Q: How does a small helical binder cover a greasy surface while also satisfying the charges around its rim? That is the problem posed by this site on a ketopantoate reductase C-terminal domain-containing protein from Streptomyces.

The target sequence is: MPEGPLADRFAALLSGSGLQVHRVPDFTTAVWRKLFTNLAANPLTALLQQRMGVFADPGMARLSRDLLREAVAVAGAEGADLGAEDIARTLELYAAAPPDGGSSMLYDRLAGRPLEHEFITGAVVRAGERHGIATPLNGMLLTLLRAVDRDLRAGRA

The starting minibinder is: MEDKEYIYIMMNYLFDEFFKKYLSEEEIKEFKREVLKALEKGDVEKAFKVLEKHVKKVKERIKQ

A: Every structure and every effect on binding discussed here is computed, not measured. The binder lays its first helix across the target's hydrophobic L6, F10, F27, V31 and L35. Its second helix reaches target F119, and its third covers target L13 and L14. Around these lie the target's charged R9, K34, E116, R126 and R130.

Q: What does E5R do in the first round? Binder E5, in helix 1, rests against target A123 and forms a salt bridge with R126.

A: It brings a large predicted loss, and the variant has no reliable bound arrangement. The likely cause is that a positive side chain now faces the target's arginines, turning attraction into repulsion. The starting design remains the running best.

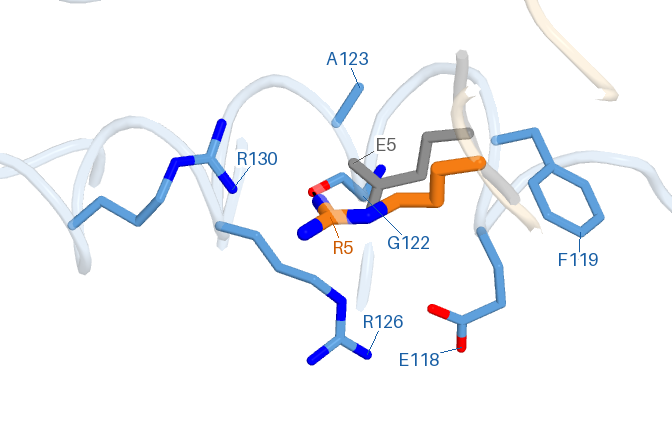
E5R is shown near target A123, R126 and R130, with the old side chain gray, the new one orange and target residues blue. In every panel, a dashed line is a polar contact in that particular model; the text counts only contacts that most of the models share.

Q: What about I9T? Binder I9 lies in the same helix, against target V31, K34 and L35.

A: It is predicted to be neutral and is not kept. Threonine touches the same residues, perhaps because it shares isoleucine's branched shape and still offers a methyl group.

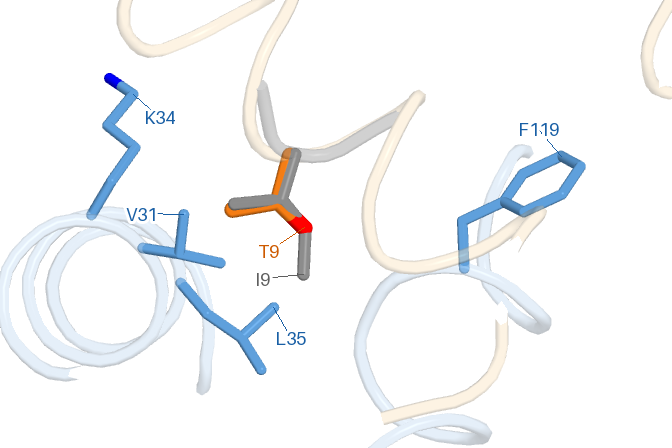
I9T is shown with target V31, K34 and L35.

Q: Binder M1, in the leading loop, nestles against target V31 and W32, with a backbone hydrogen bond to E78. How does M1E fare?

A: It is computed to be strongly unfavorable, and the binder can no longer be placed with confidence. Glutamate probably pays for bringing a charge into a hydrophobic spot beside the target's acidic E78.

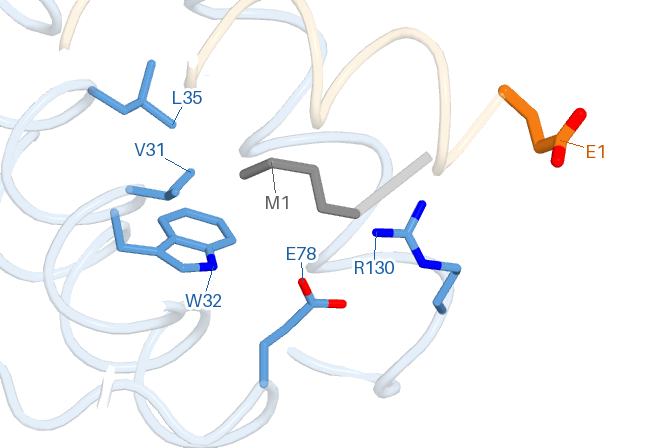
M1E, laid onto the earlier design's pose, is shown with target V31, W32 and E78.

Q: And E2S+Y13R? Binder E2, in that loop, pairs with target R126 and R130, while binder Y13, in helix 1, leans on target V21 and K34.

A: The pair is predicted to bind more weakly. S2 only grazes target R130, R13 keeps target K34 but not V21, and binder Y6 loses touch with target F10. The missing salt bridges could be responsible, as could a positive charge beside K34; this round cannot separate them.

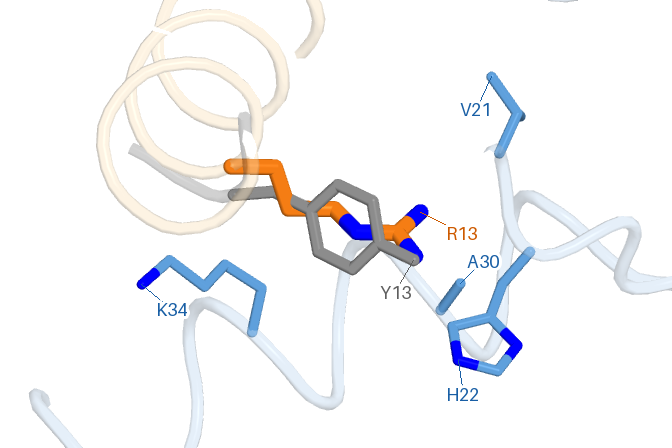
Y13R is shown with target V21 and K34.

Q: Binder I7, in helix 1, touches target L6. What happens with I7D?

A: It is predicted to be highly deleterious, with no trustworthy pose to inspect. Aspartate is costly to strip of water beside a leucine and is a poor helix former, and either property may contribute.

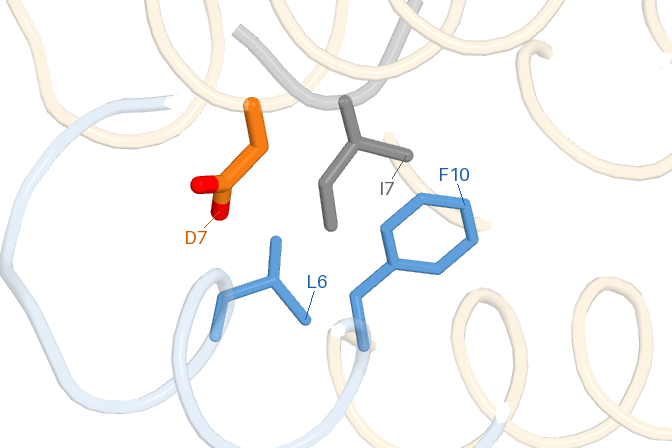
I7D is shown with target L6 and F10.

Q: Its neighbor, binder Y6, sits among target L6, A7, F10 and V31. What does Y6F do?

A: It is predicted to bind more tightly and becomes the running best. F6 keeps those contacts and adds target F27. Binder M10, Y13 and K59 gain contacts with target V31, F27 and L14, respectively, although binder E40 loses its salt bridge to target R153. Removing the hydroxyl plausibly suits such nonpolar surroundings.

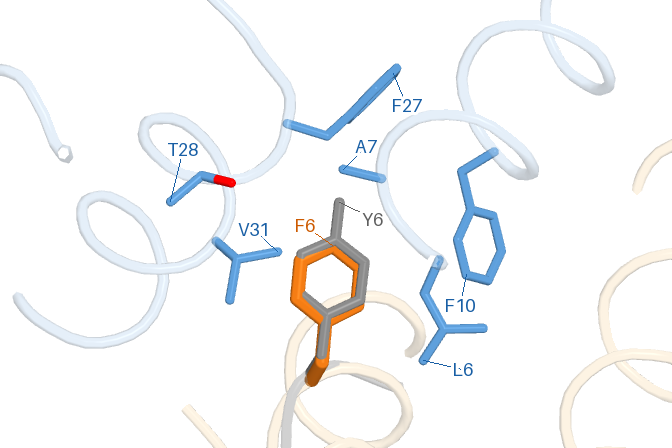
Y6F is shown among target L6, A7, F10, F27 and V31.

Q: On that background, what comes of D16I? Binder D16, in helix 1, forms a salt bridge with target K34.

A: The result is a predicted loss, so D16 stays. I16 finds no lasting partner, and nearby packing shifts: binder I9 leaves target K34, while binder Y13 trades target F27 for N38. The charge pair may help hold this stretch of helix in place.

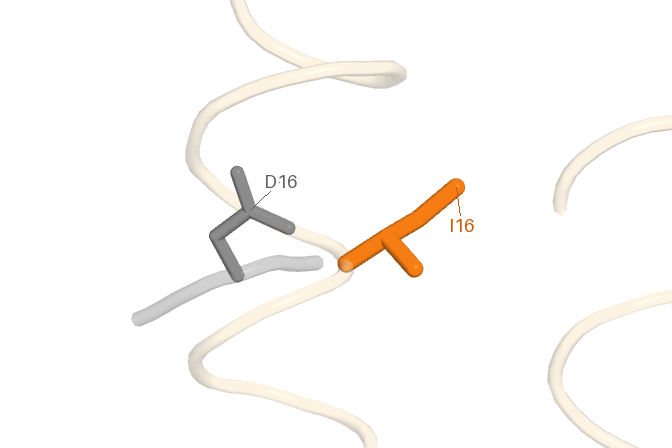
D16I is shown with the old binder laid onto the new pose and no target residue close enough to draw.

Q: What about E5I, at the binder glutamate that meets target A123 and R126?

A: It is about level by the score and is not adopted. I5 gives up the salt bridge and lies against target F119 and A123. Nonpolar contact may compensate, which suggests that E5R suffers more from adding a positive charge than from removing a negative one.

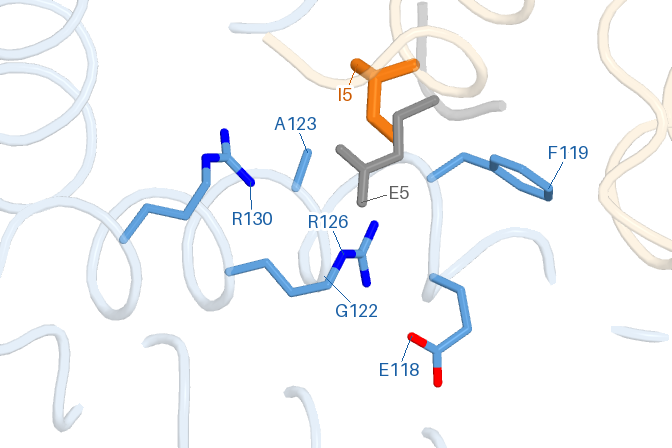
E5I is shown with target F119, A123 and R126.

Q: Binder F6 now touches target L6, A7, F10, F27 and V31. How does F6V compare?

A: It is computed to be favorable, and V6 is carried forward. Valine touches only target L6 and F27, while binder E40 regains target R153 and binder F48 reaches target L13. The shorter reach does not itself explain the gain, but a compact residue may let the rest of the binder settle better.

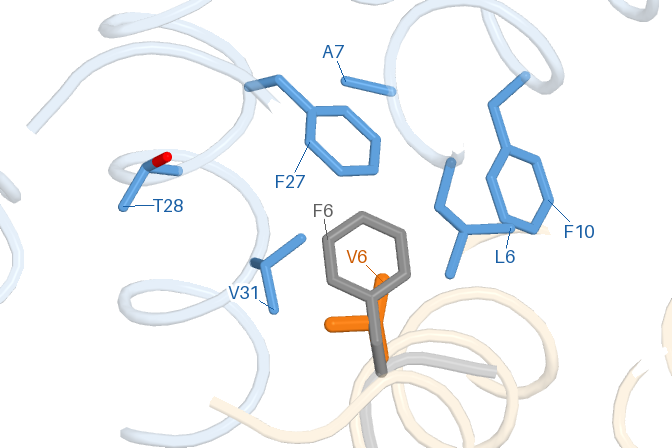
F6V is shown with target L6, F10, F27 and V31.

Q: In helix 3, binder E45 pairs with target R9. What is the effect of E45D?

A: Predicted binding is essentially unchanged, and E45 stays. Aspartate makes the same salt bridge, so either length of acidic side chain seems to serve.

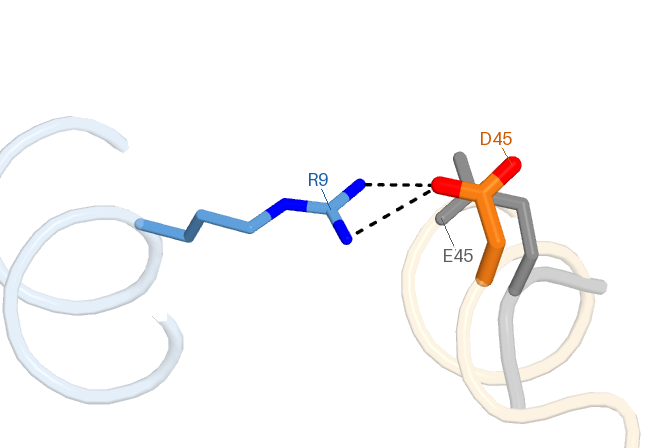
E45D is shown with target R9.

Q: How about K32N+F48Y? Binder K32, in helix 2, pairs with target E116, and binder F48, in helix 3, contacts target L6, R9, F10 and L13.

A: This variant is inferior by the score. N32 has no stable contact, and Y48 loses target L6 while hydrogen bonding to the backbone of target R9. Either the broken salt bridge or the altered ring packing might account for the loss.

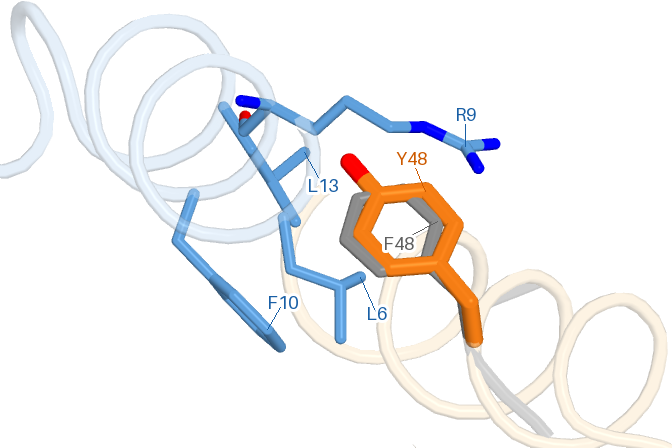
F48Y is shown with target L6, R9, F10 and L13.

Q: Binder F18, in helix 1, rests on the target's loop residues S17 and L19. What does F18L do?

A: It is predicted to be neutral and is left out. Leucine retains target L19 but not S17, suggesting that the ring's extra reach adds little.

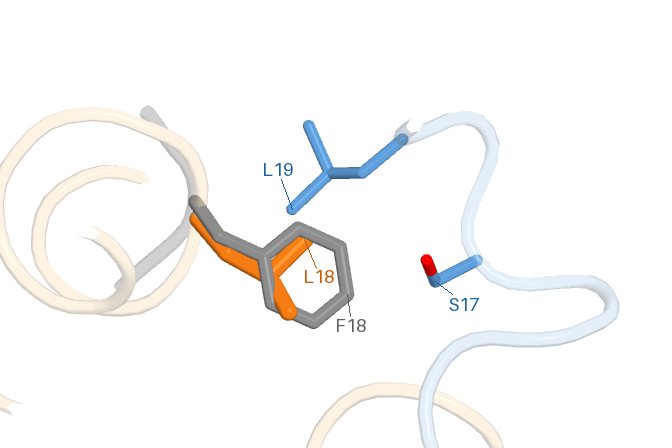
F18L is shown with target S17 and L19.

Q: And V6L, where the binder's valine touches target L6 and F27?

A: It is predicted to bind more weakly, so valine stays. Leucine adds target A7, F10 and V31, matching phenylalanine's contacts, while binder Y13 loses target K34. Both larger residues touch more of the target yet trail valine, so fit probably matters more here than reach.

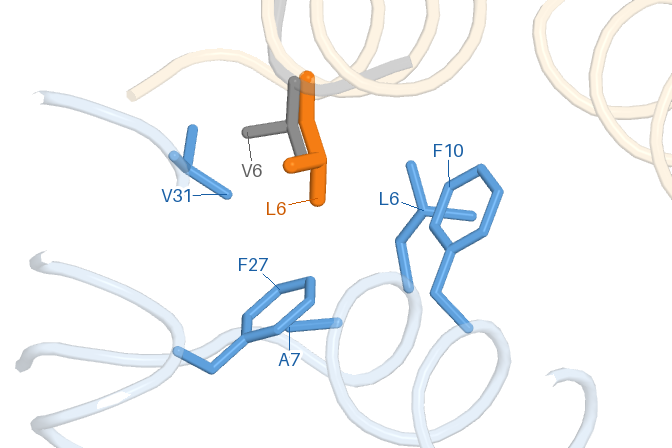
Binder V6L is shown with target L6, A7, F10, F27 and V31.

Q: Binder E40, in helix 2, has its salt bridge with target R153. What follows from E40W?

A: There is no clear predicted gain or loss, and the running best stands. Tryptophan lies against target F119 instead, apparently an even trade.

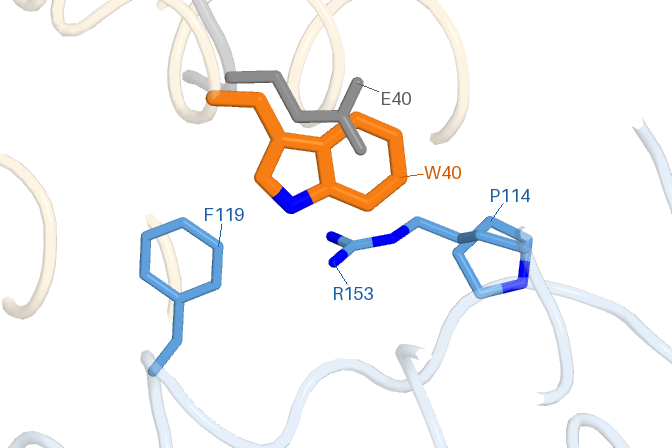
E40W is shown with target P114, F119 and R153.

Q: What about E5R+F18L? Binder E5 still meets target A123 and R126, and binder F18 meets target S17 and L19.

A: The combination is computed to be strongly unfavorable and yields no dependable pose. Given the earlier rounds with each substitution alone, arginine near target R126 is the likely cause.

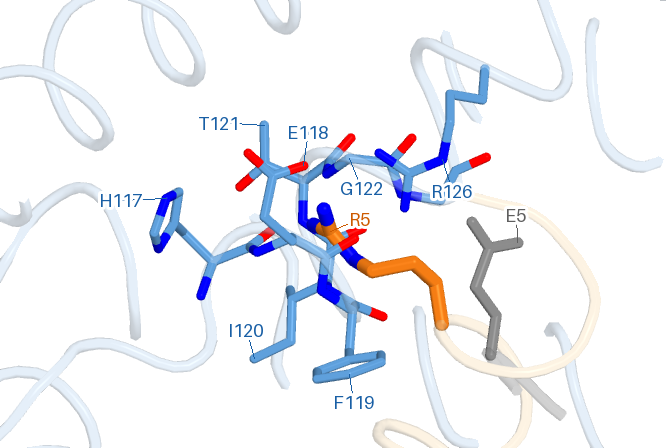
E5R, laid onto the earlier design's pose, is shown with target F119, A123 and R126.

Q: How does I7D+V55I fare? Binder I7 now touches target L6 and F10, and binder V55, in helix 3, touches target L13 and L14.

A: It gives a large predicted loss, and the binder's placement becomes uncertain. This resembles I7D alone, pointing to the charge on the hydrophobic face. The effect of V55I itself remains unknown.

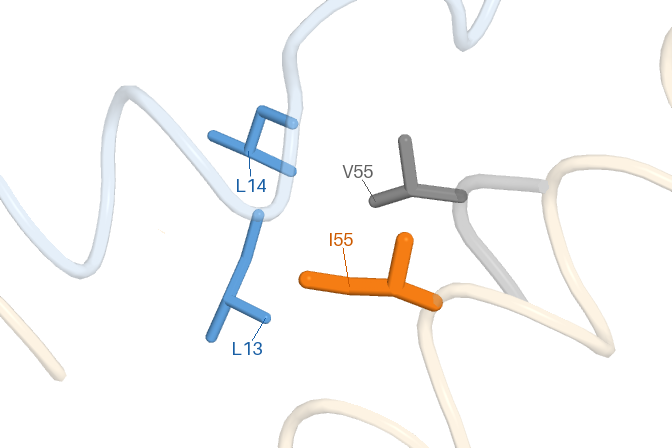
V55I is shown with target L13 and L14.

Q: What does K32L do, at the binder lysine paired with target E116?

A: It is predicted to bind far more weakly, and K32 stays. Leucine makes no persistent target contact. Both variants that replace this lysine lose ground, which suggests that its charge matters, though the contacts do not explain why this loss is the larger.

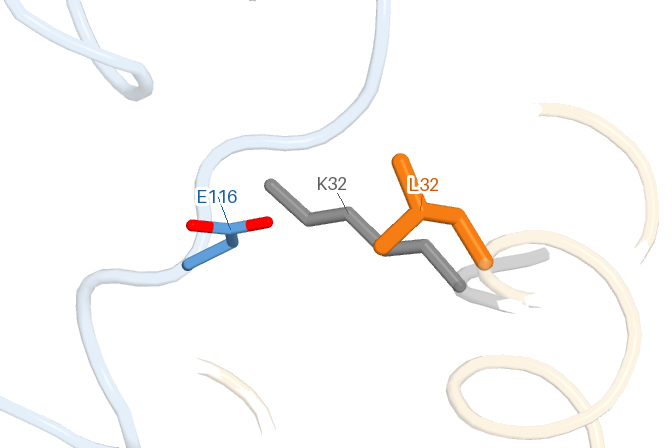
K32L is shown with target E116.

Q: And Y13I+E40R? Binder Y13 lies against target K34, and binder E40 pairs with target R153.

A: Together they are predicted to be beneficial, and both enter the running best. I13 still touches target K34, while R40 lies on target F119 and hydrogen bonds to the backbone of target L115. Binder F48 and K59 lose target L13 and S17, respectively. Arginine's long stem and polar tip may suit this edge, and isoleucine may fit well along the lysine's nonpolar stem, but neither substitution can be credited alone.

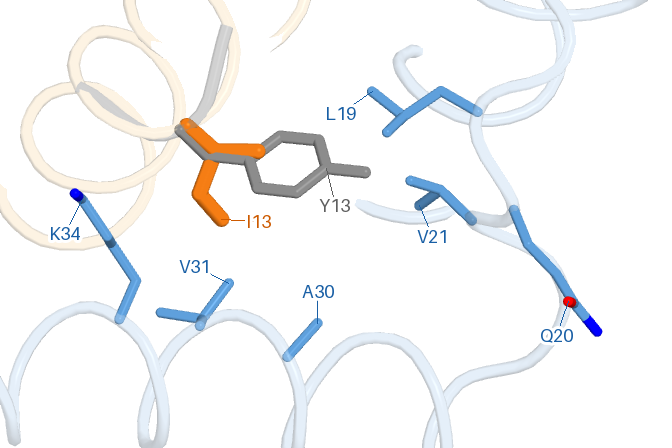
Y13I is shown with target V21, A30, V31 and K34.

Q: What does F18L do on this background, where binder F18 still contacts target S17 and L19?

A: It is again predicted to be neutral, so F18 remains. Leucine keeps only target L19, which appears to be enough.

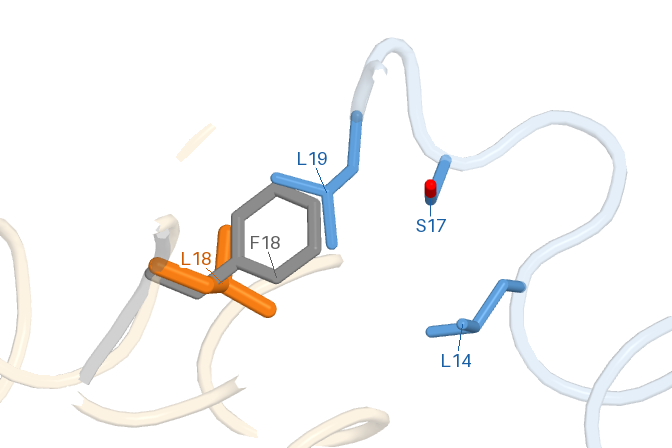
F18L is shown with target L14, S17 and L19.

Q: Which design is best overall?

A: It is the starting binder with Y6V+Y13I+E40R, which is far superior to the start by the score and has a confidently predicted interface.

Its sequence is: MEDKEVIYIMMNILFDEFFKKYLSEEEIKEFKREVLKALRKGDVEKAFKVLEKHVKKVKERIKQ

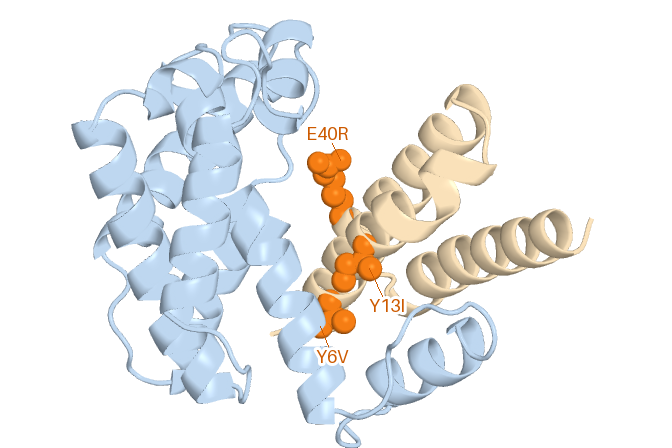
The whole final complex is shown with the target pale blue, the binder pale orange and the side chains that differ from the start as orange spheres.

Q: What, then, does this target want from a binder?

A: The predictions favor a nonpolar center, with binder M1 against target V31 and W32, binder I7 against target L6 and F10, and a compact valine at binder position 6. Binder Y8, M10, F48, L51 and V55 also line the modelled interface, though no round isolates their contributions. Binder position 9 tolerates threonine, 18 leucine and 45 aspartate.

At the rim, they favor an acid at binder position 16 facing target K34, and isoleucine at 13 together with arginine at 40. They also favor keeping binder K32, although its salt bridge to target E116 is not among the final design's contacts. Binder E2 and E5 complement the target's R126 and R130 patch, with isoleucine an acceptable alternative at position 5. The things to avoid, by these predictions, are acids at binder positions 1 and 7, bulk at 6, leucine at 32, and a positive charge at 5 beside the target's arginines.